Q: The target is an IS30 family transposase from Cellvibrionales, possibly a single domain of it.

Target sequence: LRQASKQRRKRYKAYDSRGRLADKRHITDQPKSVEGRRYKGHWEIDTVHGRGSNHCIVTLLERKTGFVMIGKLKNKSTYELNKKTVRLINRDPRNIKTITADNGTEFHQYKKIEDCCAVKFYFATPYHSWERGSNEHVNGLIRQYLPKNQSMEDITQQQCDAIAMKLNSRPRKRFGYKTPEEMYYGR

Starting minibinder: MTPLQREIRRRLIRILRRLARENNANFRIDRDGNAVISRGFTTRVNLNITEPIETFFIIAGGILFILEVIIRGDDVEIILERDPDDDDERQ

Computed backbone of the complex, before any changes:
């Protein structure tokens, strides 16, 4: 996104050009209710890397409940990221309304996900890591299963799903020892 | 719109309408000229192809399809496939 070429812009209709270039939504543009984590359907997306290969994982974390989905990526390309994210959204499309991302290059083609799945992306302010603190906690839990110093080349989607299942069934003190799964599917 | 872009649009509409029908989904063109395929889940496809290679992800009837448009001069190749990555569906 920060990589957009200023010399490649073509002004043919000012409002059309400005609208397209201004369509990137910032995390502070979210409704106050989303910011407070009061309602389901608002997710954070991140990539988590190992060592020694381009293989990695994508995480989708539901902000209210801590429910997580994990997808295996062959690399951090926008194509691989988008395809896996669409497949994850397709598992429960009615419960995914917004996705918040950092400004990583793997998210530069986010509009293809929005078009395919009717979700809205929001982007964190550069260098304001506190805006996405939920991902830091979940990444720490994931590292118990996928250590930072190891390659993810041999990790399968089935293994990613097993890890997600373990995290989603883990009682959390902040929920009165309910699990993310209970919070996500329950009343 | 160029004659080539008009031809590509026509071919895409035909392909996407058939895809929707075969997967029991509704097909329409929205106000912005996008193809829309819906059956609970709604996918939008921008029919104005401006890049020499363009890829779309399409959900039709709960199934992920990958649509690729490849333009080489006056030659256009349009490829529609169900996602070959069955590993994502083994759970």
């Amino acid at each position: 996104l920060r990589q957009a070429s200023k010399q490649r812009r073509k002004r043919y209709k000012a409002y059309d050009s400005r609208g397209r270039l201004a369509d990137k939504r910032h995390i502070t543009d979210q409704p106050k209710s989303v910011e407070g984590r009061r309602y389901k359907g608002h997710w954070e997306i991140d990539t988590v890397h190992g060592r020694g290969s381009n293989h990695c994982i994508v995480t989708l974390l539901e902000r209210k409940t801590g429910f997580v989905m994990i997808g295996k990526l062959k690399n951090k390309s926008t194509y691989e990221l988008n395809k896996k994210t669409v497949r994850l959204i397709n598992r429960d499309p009615r419960n995914i309304k917004t996705i918040t991302a950092d400004n990583g290059t793997e998210f530069h083609q986010y509009k293809k996900i929005e078009d395919c799945c009717a979700v809205k992306f929001y982007f964190a302010t550069p260098y304001h890591s506190w805006e996405r603190g939920s991902n830091e906690h979940v990444n720490g839990l994931i590292r118990q299963y996928l250590p930072k110093n190891q390659s993810m080349e041999d990790i399968t989607q089935q293994q990613c799903d097993a890890i997600a299942m373990k995290l989603n069934s883990r009682p959390r003190k902040r929920f009165g020892y309910k699990t993310p799964e209970e919070m996500y599917y329950g009343r | 719109m160029t004659p080539l872009q008009r031809e590509i649009r026509r071919r895409l509409i035909r392909i996407l309408r058939r895809l929707a029908r075969e997967n029991n989904a509704n097909f329409r063109i929205d106000r912005d000229g996008n193809a829309v395929i819906s059956r609970g889940f709604t996918t939008r496809v921008n029919l104005n192809i401006t890049e020499p290679i363009e890829t779309f992800f399409i959900i039709a009837g709960g199934i992920l399809f990958i649509l690729e448009v490849i333009i080489r001069g006056d030659d256009v190749e349009i490829i529609l496939e169900r996602d070959p990555d069955d590993d994502d569906e083994r759970q």

A: All structures and effects on binding here are computed estimates, untested by experiment.

Q: Would the T55V mutant be a stronger or a weaker candidate for binding?

A: Neither; it is predicted to be equivalent. This strand position hydrogen-bonds to target K112 through its backbone, so the bond survives the swap. Valine adds packing on target Y79 without a clear benefit, and the starting sequence remains the working design.

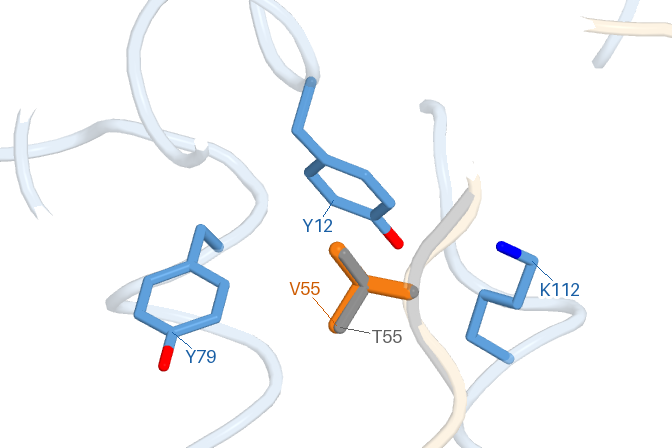
T55V near target Y12, Y79 and K112, with the old side chain gray, the new one orange and target residues blue. Each close-up shows one of several predicted models, with close polar atoms joined by dashes; only those that persist from model to model count as bonds in the text.

Q: Is binding worse or better with F41Y, E54Q, I66R and D88S?

A: Far worse, by prediction, with no reliable bound structure. Binder F41, in a loop, rests on target I89, P93 and C117, a nonpolar patch that may not suit a hydroxyl. Glutamine also removes the charge that pairs binder E54 with target K112. The four substitutions cannot be judged separately.

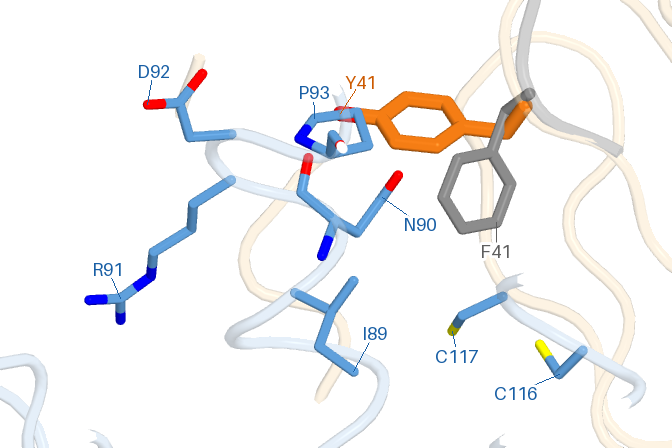
F41Y overlaid on the earlier pose, near target I89, P93 and C117.

Q: How would you characterise the impact of T43K, F57W, L64E and D88N on the bound state?

A: It is predicted to be greatly destabilised, and no convincing pose emerges. On the binder's strands, T43 hydrogen-bonds to the backbone of target C116, F57 lies against target Y79, N82, K83 and C116, and L64 covers target V86 and R87. Added bulk or charge could disturb any of these.

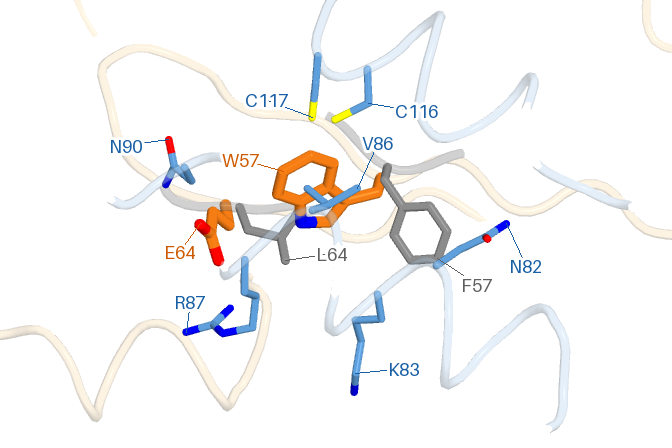
F57W and L64E overlaid on the earlier pose, near target K83, V86, R87 and C116.

Q: Tell me plainly whether T43S helps or harms binding.

A: It helps in the model. Serine keeps both the hydrogen bond and the packing with target C116. Binder F41 now also touches target N90, and binder F57 reaches target K112, although binder D85 loses its salt bridge to target K83. Shedding a methyl group may let the surfaces settle closer. This becomes the working design.

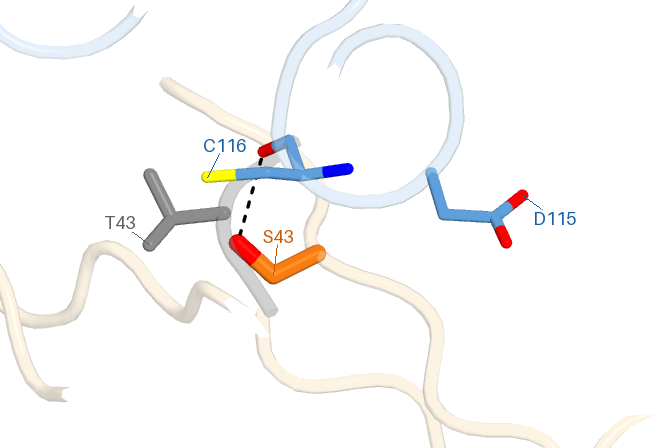
T43S beside target D115 and C116.

Q: What would you anticipate from P84E with D88E?

A: A predicted improvement. Neither loop position has a steady contact beforehand. Afterwards the binder shifts, the backbone of its E84 hydrogen-bonds to target R87, and its I66 packs on target K83, while its E88 stays free. Removing proline's constraint may help the loop adjust, but that is not tested alone. Both substitutions are carried forward.

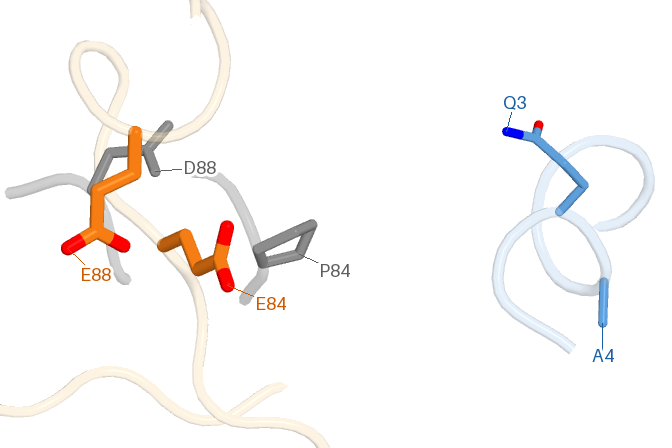
P84E and D88E, with target Q3 and A4.

Q: With F56D and I79W, would the complex be more or less stable?

A: Less stable, the prediction says. Binder position 56 goes from grazing target K112 to forming a salt bridge with it, and the tryptophan gives an idle strand position contacts with target Q7 and R9. But the binder moves, its I66 leaves target K83, and its D86 loses a salt bridge to target R87. The new contacts apparently fail to compensate.

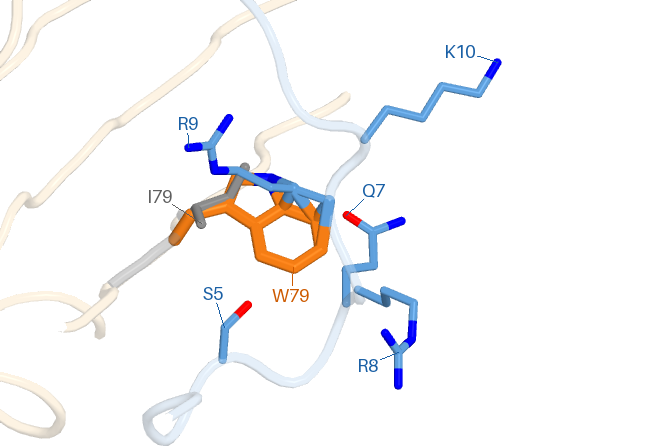
I79W near target Q7, R8 and R9.

Q: Would S43P with E68Y make a stronger or a weaker candidate?

A: A much weaker one, the model suggests. Proline still touches target C116 but cannot donate serine's hydrogen bond, and it generally fits strands poorly. The tyrosine, replacing a glutamate that only brushes target R8, hydrogen-bonds to target Y79. The pose shifts, and binder E89 loses its salt bridge to target R87.

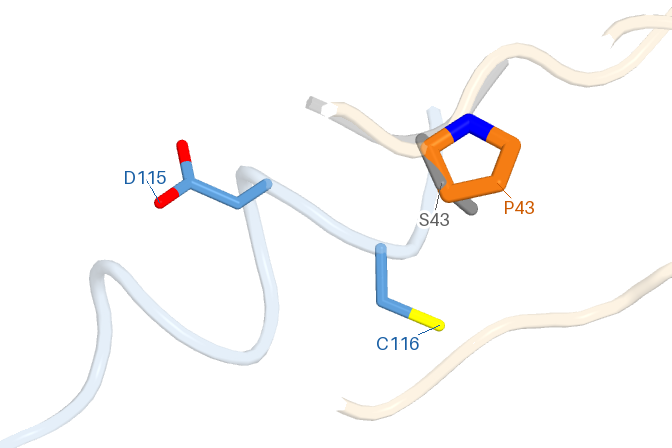
S43P beside target D115 and C116.

Q: Is binding worse or better with F57L, I66V, E68S and D86E?

A: It is expected to be far worse. Leucine at binder position 57 retains target N82, K83 and C116 but loses the ring's reach to Y79, V86 and K112. The valine no longer packs on target K83, the serine has no steady partner, and the glutamate gives up binder D86's salt bridges to target K84 and R87. Thinner packing and lost charge pairs may both contribute.

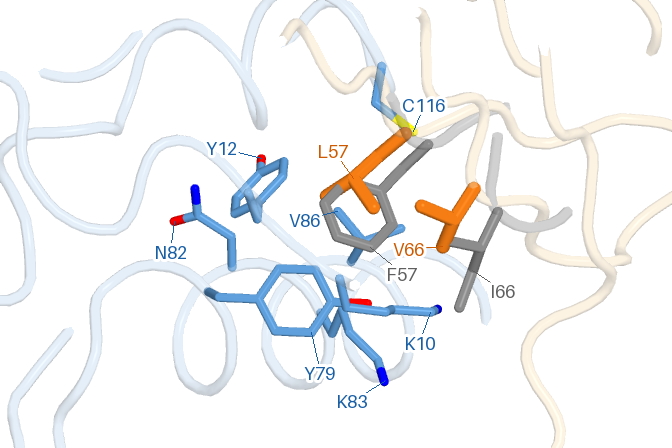
F57L and I66V near target Y79, N82, K83, V86 and C116.

Q: What do L12V, E54D, T55V and D85E do to the bound state?

A: They are predicted to stabilise it. Binder D54 keeps the salt bridge to target K112, and in a shifted pose V55 packs on target Y12 and Y15 as well as Y79. Binder F56 gains packing on target K112, and binder E68 hydrogen-bonds to target Y12. Binder positions 12 and 85 have no steady contact before or after. A tyrosine cluster plausibly suits valine, but T55V alone is neutral earlier, so the credit stays with the set. All four enter the working design.

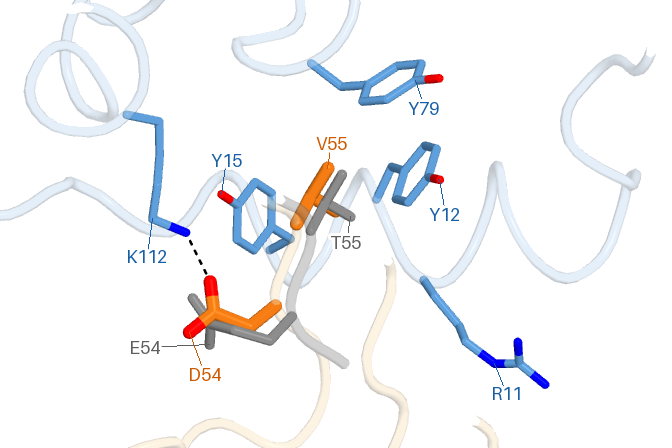
T55V and E54D near target Y12, Y15, Y79 and K112.

Q: Do R44Q, I53K, F56L and D83N help or harm?

A: They harm predicted binding. Binder Q44 keeps the backbone pairing with target D115 and adds a hydrogen bond. However, the lysine and leucine lose their predecessors' packing on target R11 and K112 respectively, and the asparagine reduces a salt bridge with target R87 to a hydrogen bond. Binder F41 also slips off target I89 and N90.

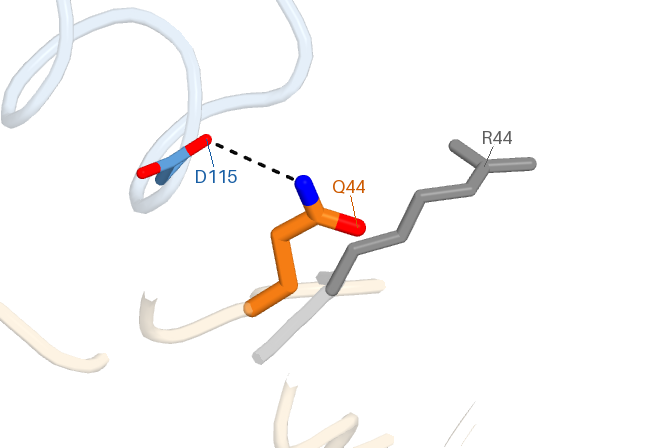
R44Q beside target D115.

Q: What would you anticipate from F41D, D54E, V55T and E84P?

A: A steep predicted decline, with no trustworthy pose. The last three restore starting residues, which casts suspicion on F41D without proving it responsible. It puts a charge where the binder's ring covers target I89, N90, P93 and C117.

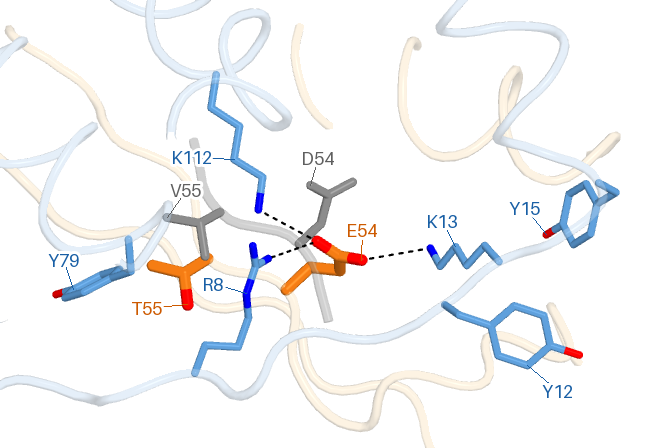
V55T and D54E near target Y12, Y15, Y79 and K112.

Q: Would E85Q make the complex more or less stable?

A: About equally stable in the model. Glutamate at this loop position has no steady partner, while glutamine leans on target R87. That contact seems to add little, and the working design keeps E85.

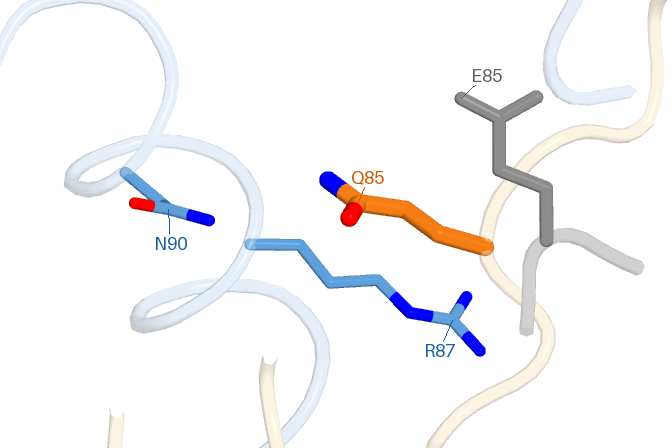
E85Q near target R87 and N90.

Q: Would E85K with R90M be a stronger or a weaker candidate?

A: Neither; the predictions are similar. Binder R90 only skims target Q158, and neither new side chain finds a lasting contact. Even a charge reversal is tolerated, which suggests these loop positions matter little. Neither substitution is kept.

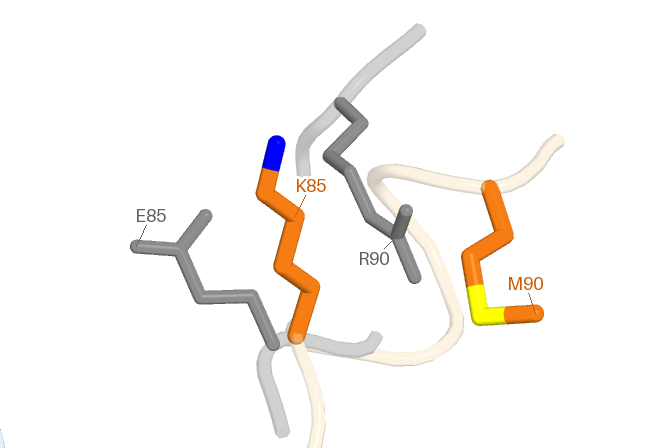
R90M and E85K, with no target residue close enough to be drawn.

Q: Is binding worse or better with F56H, I59T, E68R and E88D?

A: Much worse, as computed. The histidine still packs on target K112, and binder position 88 remains free. Threonine, though, trades binder I59's packing on target V86, N90 and C116 for a hydrogen bond to N90, and the arginine leaves target Y12 for Y79. Binder F41 loses most of its patch as the pose shifts. Weakened nonpolar packing is a plausible cause.

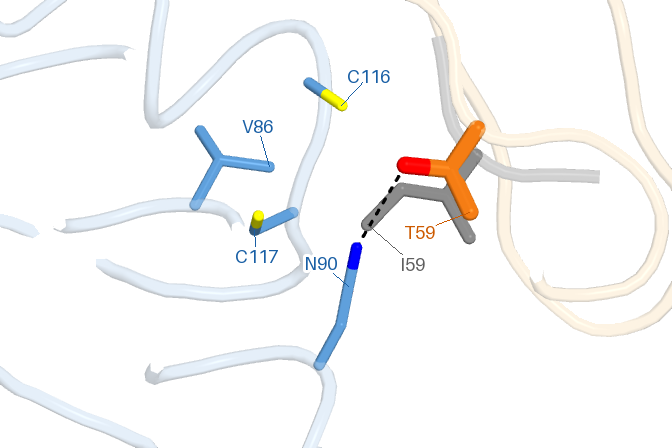
I59T near target V86, N90, C116 and C117.

Q: How do F41Y, F57Q, R72Q and E84L affect the bound state?

A: They are predicted to destabilise it severely, leaving no dependable pose. Binder E84 hardly contacts the target, and removing binder R72 should ease repulsion from target R11. The likelier trouble is making both F41 and F57, the binder's broadly packed rings, more polar.

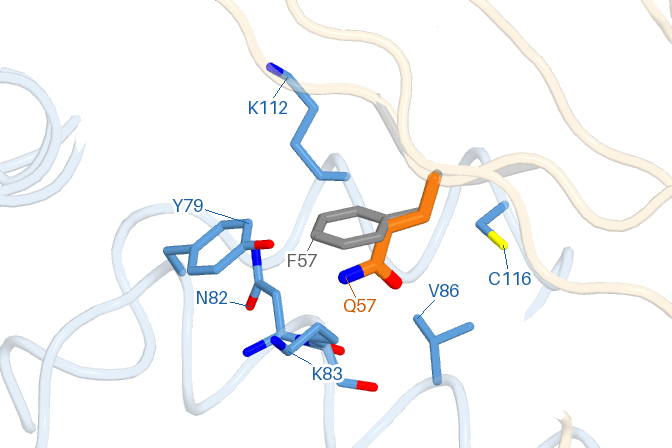
F57Q overlaid on the earlier pose, near target Y79, N82, K83, V86, K112 and C116.

Q: Does S43V help or harm?

A: It harms predicted binding greatly. Valine still packs on target C116 but has no hydroxyl to bond with its backbone. Binder F41 also loses target I89 and N90, and binder V55 loses target Y15. Since similarly shaped threonine supports the starting pose, the missing hydroxyl is the likely explanation.

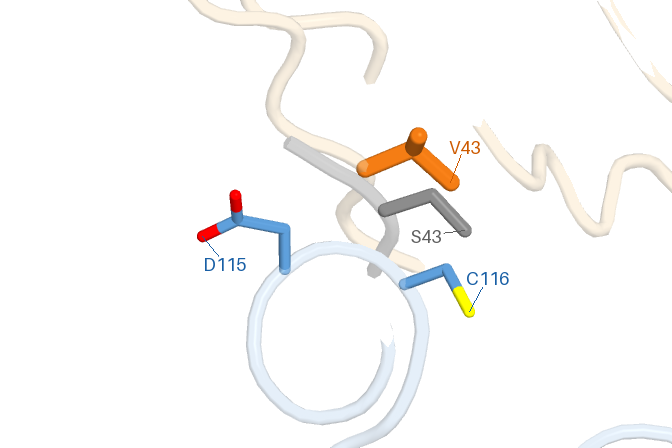
S43V beside target D115 and C116.

Q: What would you anticipate from I59L?

A: Essentially no predicted change. Leucine covers target V86, N90 and C116 just as isoleucine does, suggesting that nonpolar bulk matters more here than branching. The working design keeps I59.

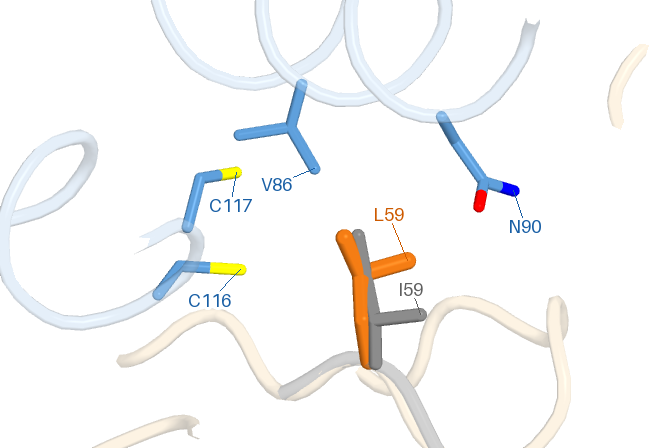
I59L near target V86, N90, C116 and C117.

Q: Which design comes out best overall?

A: The one carrying L12V, T43S, E54D, T55V, P84E, D85E and D88E. It is predicted to bind far better than the start, with a confidently modelled interface.

Final sequence: MTPLQREIRRRVIRILRRLARENNANFRIDRDGNAVISRGFTSRVNLNITEPIDVFFIIAGGILFILEVIIRGDDVEIILERDEEDDEERQ

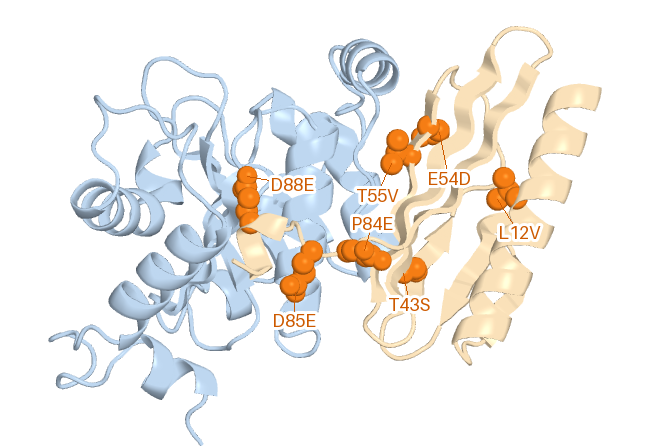
The final complex, with the target pale blue, the binder pale orange and the changed side chains as orange spheres.

Q: What does this target want from a binder?

A: The predictions favor strands and a loop that lay nonpolar side chains over the target's helices around V86 and C116. That means phenylalanine at binder positions 41 and 57, and isoleucine or leucine at 59. Position 43 needs a small hydroxyl side chain, preferably serine, to bond with the backbone of target C116. Backbone hydrogen bonds from binder residues 44, 55 and 62 to target D115, K112 and N90 respectively complete this core.

Around it, the favored design sets binder V55 against the target's tyrosines and binder E68 against target Y12. Acidic residues meet the target's positive charges: binder D54 with K112, E81 with R8, D83 with R87, and E89 with K84 and R87. Binder positions 85 and 90 appear tolerant.

The predictions argue most directly against losing the hydroxyl at binder position 43. They also disfavor replacing F41 or F57, or making position 59 polar, though that evidence comes only from combined substitutions. A new contact at the edge seems a poor trade if it unseats the core.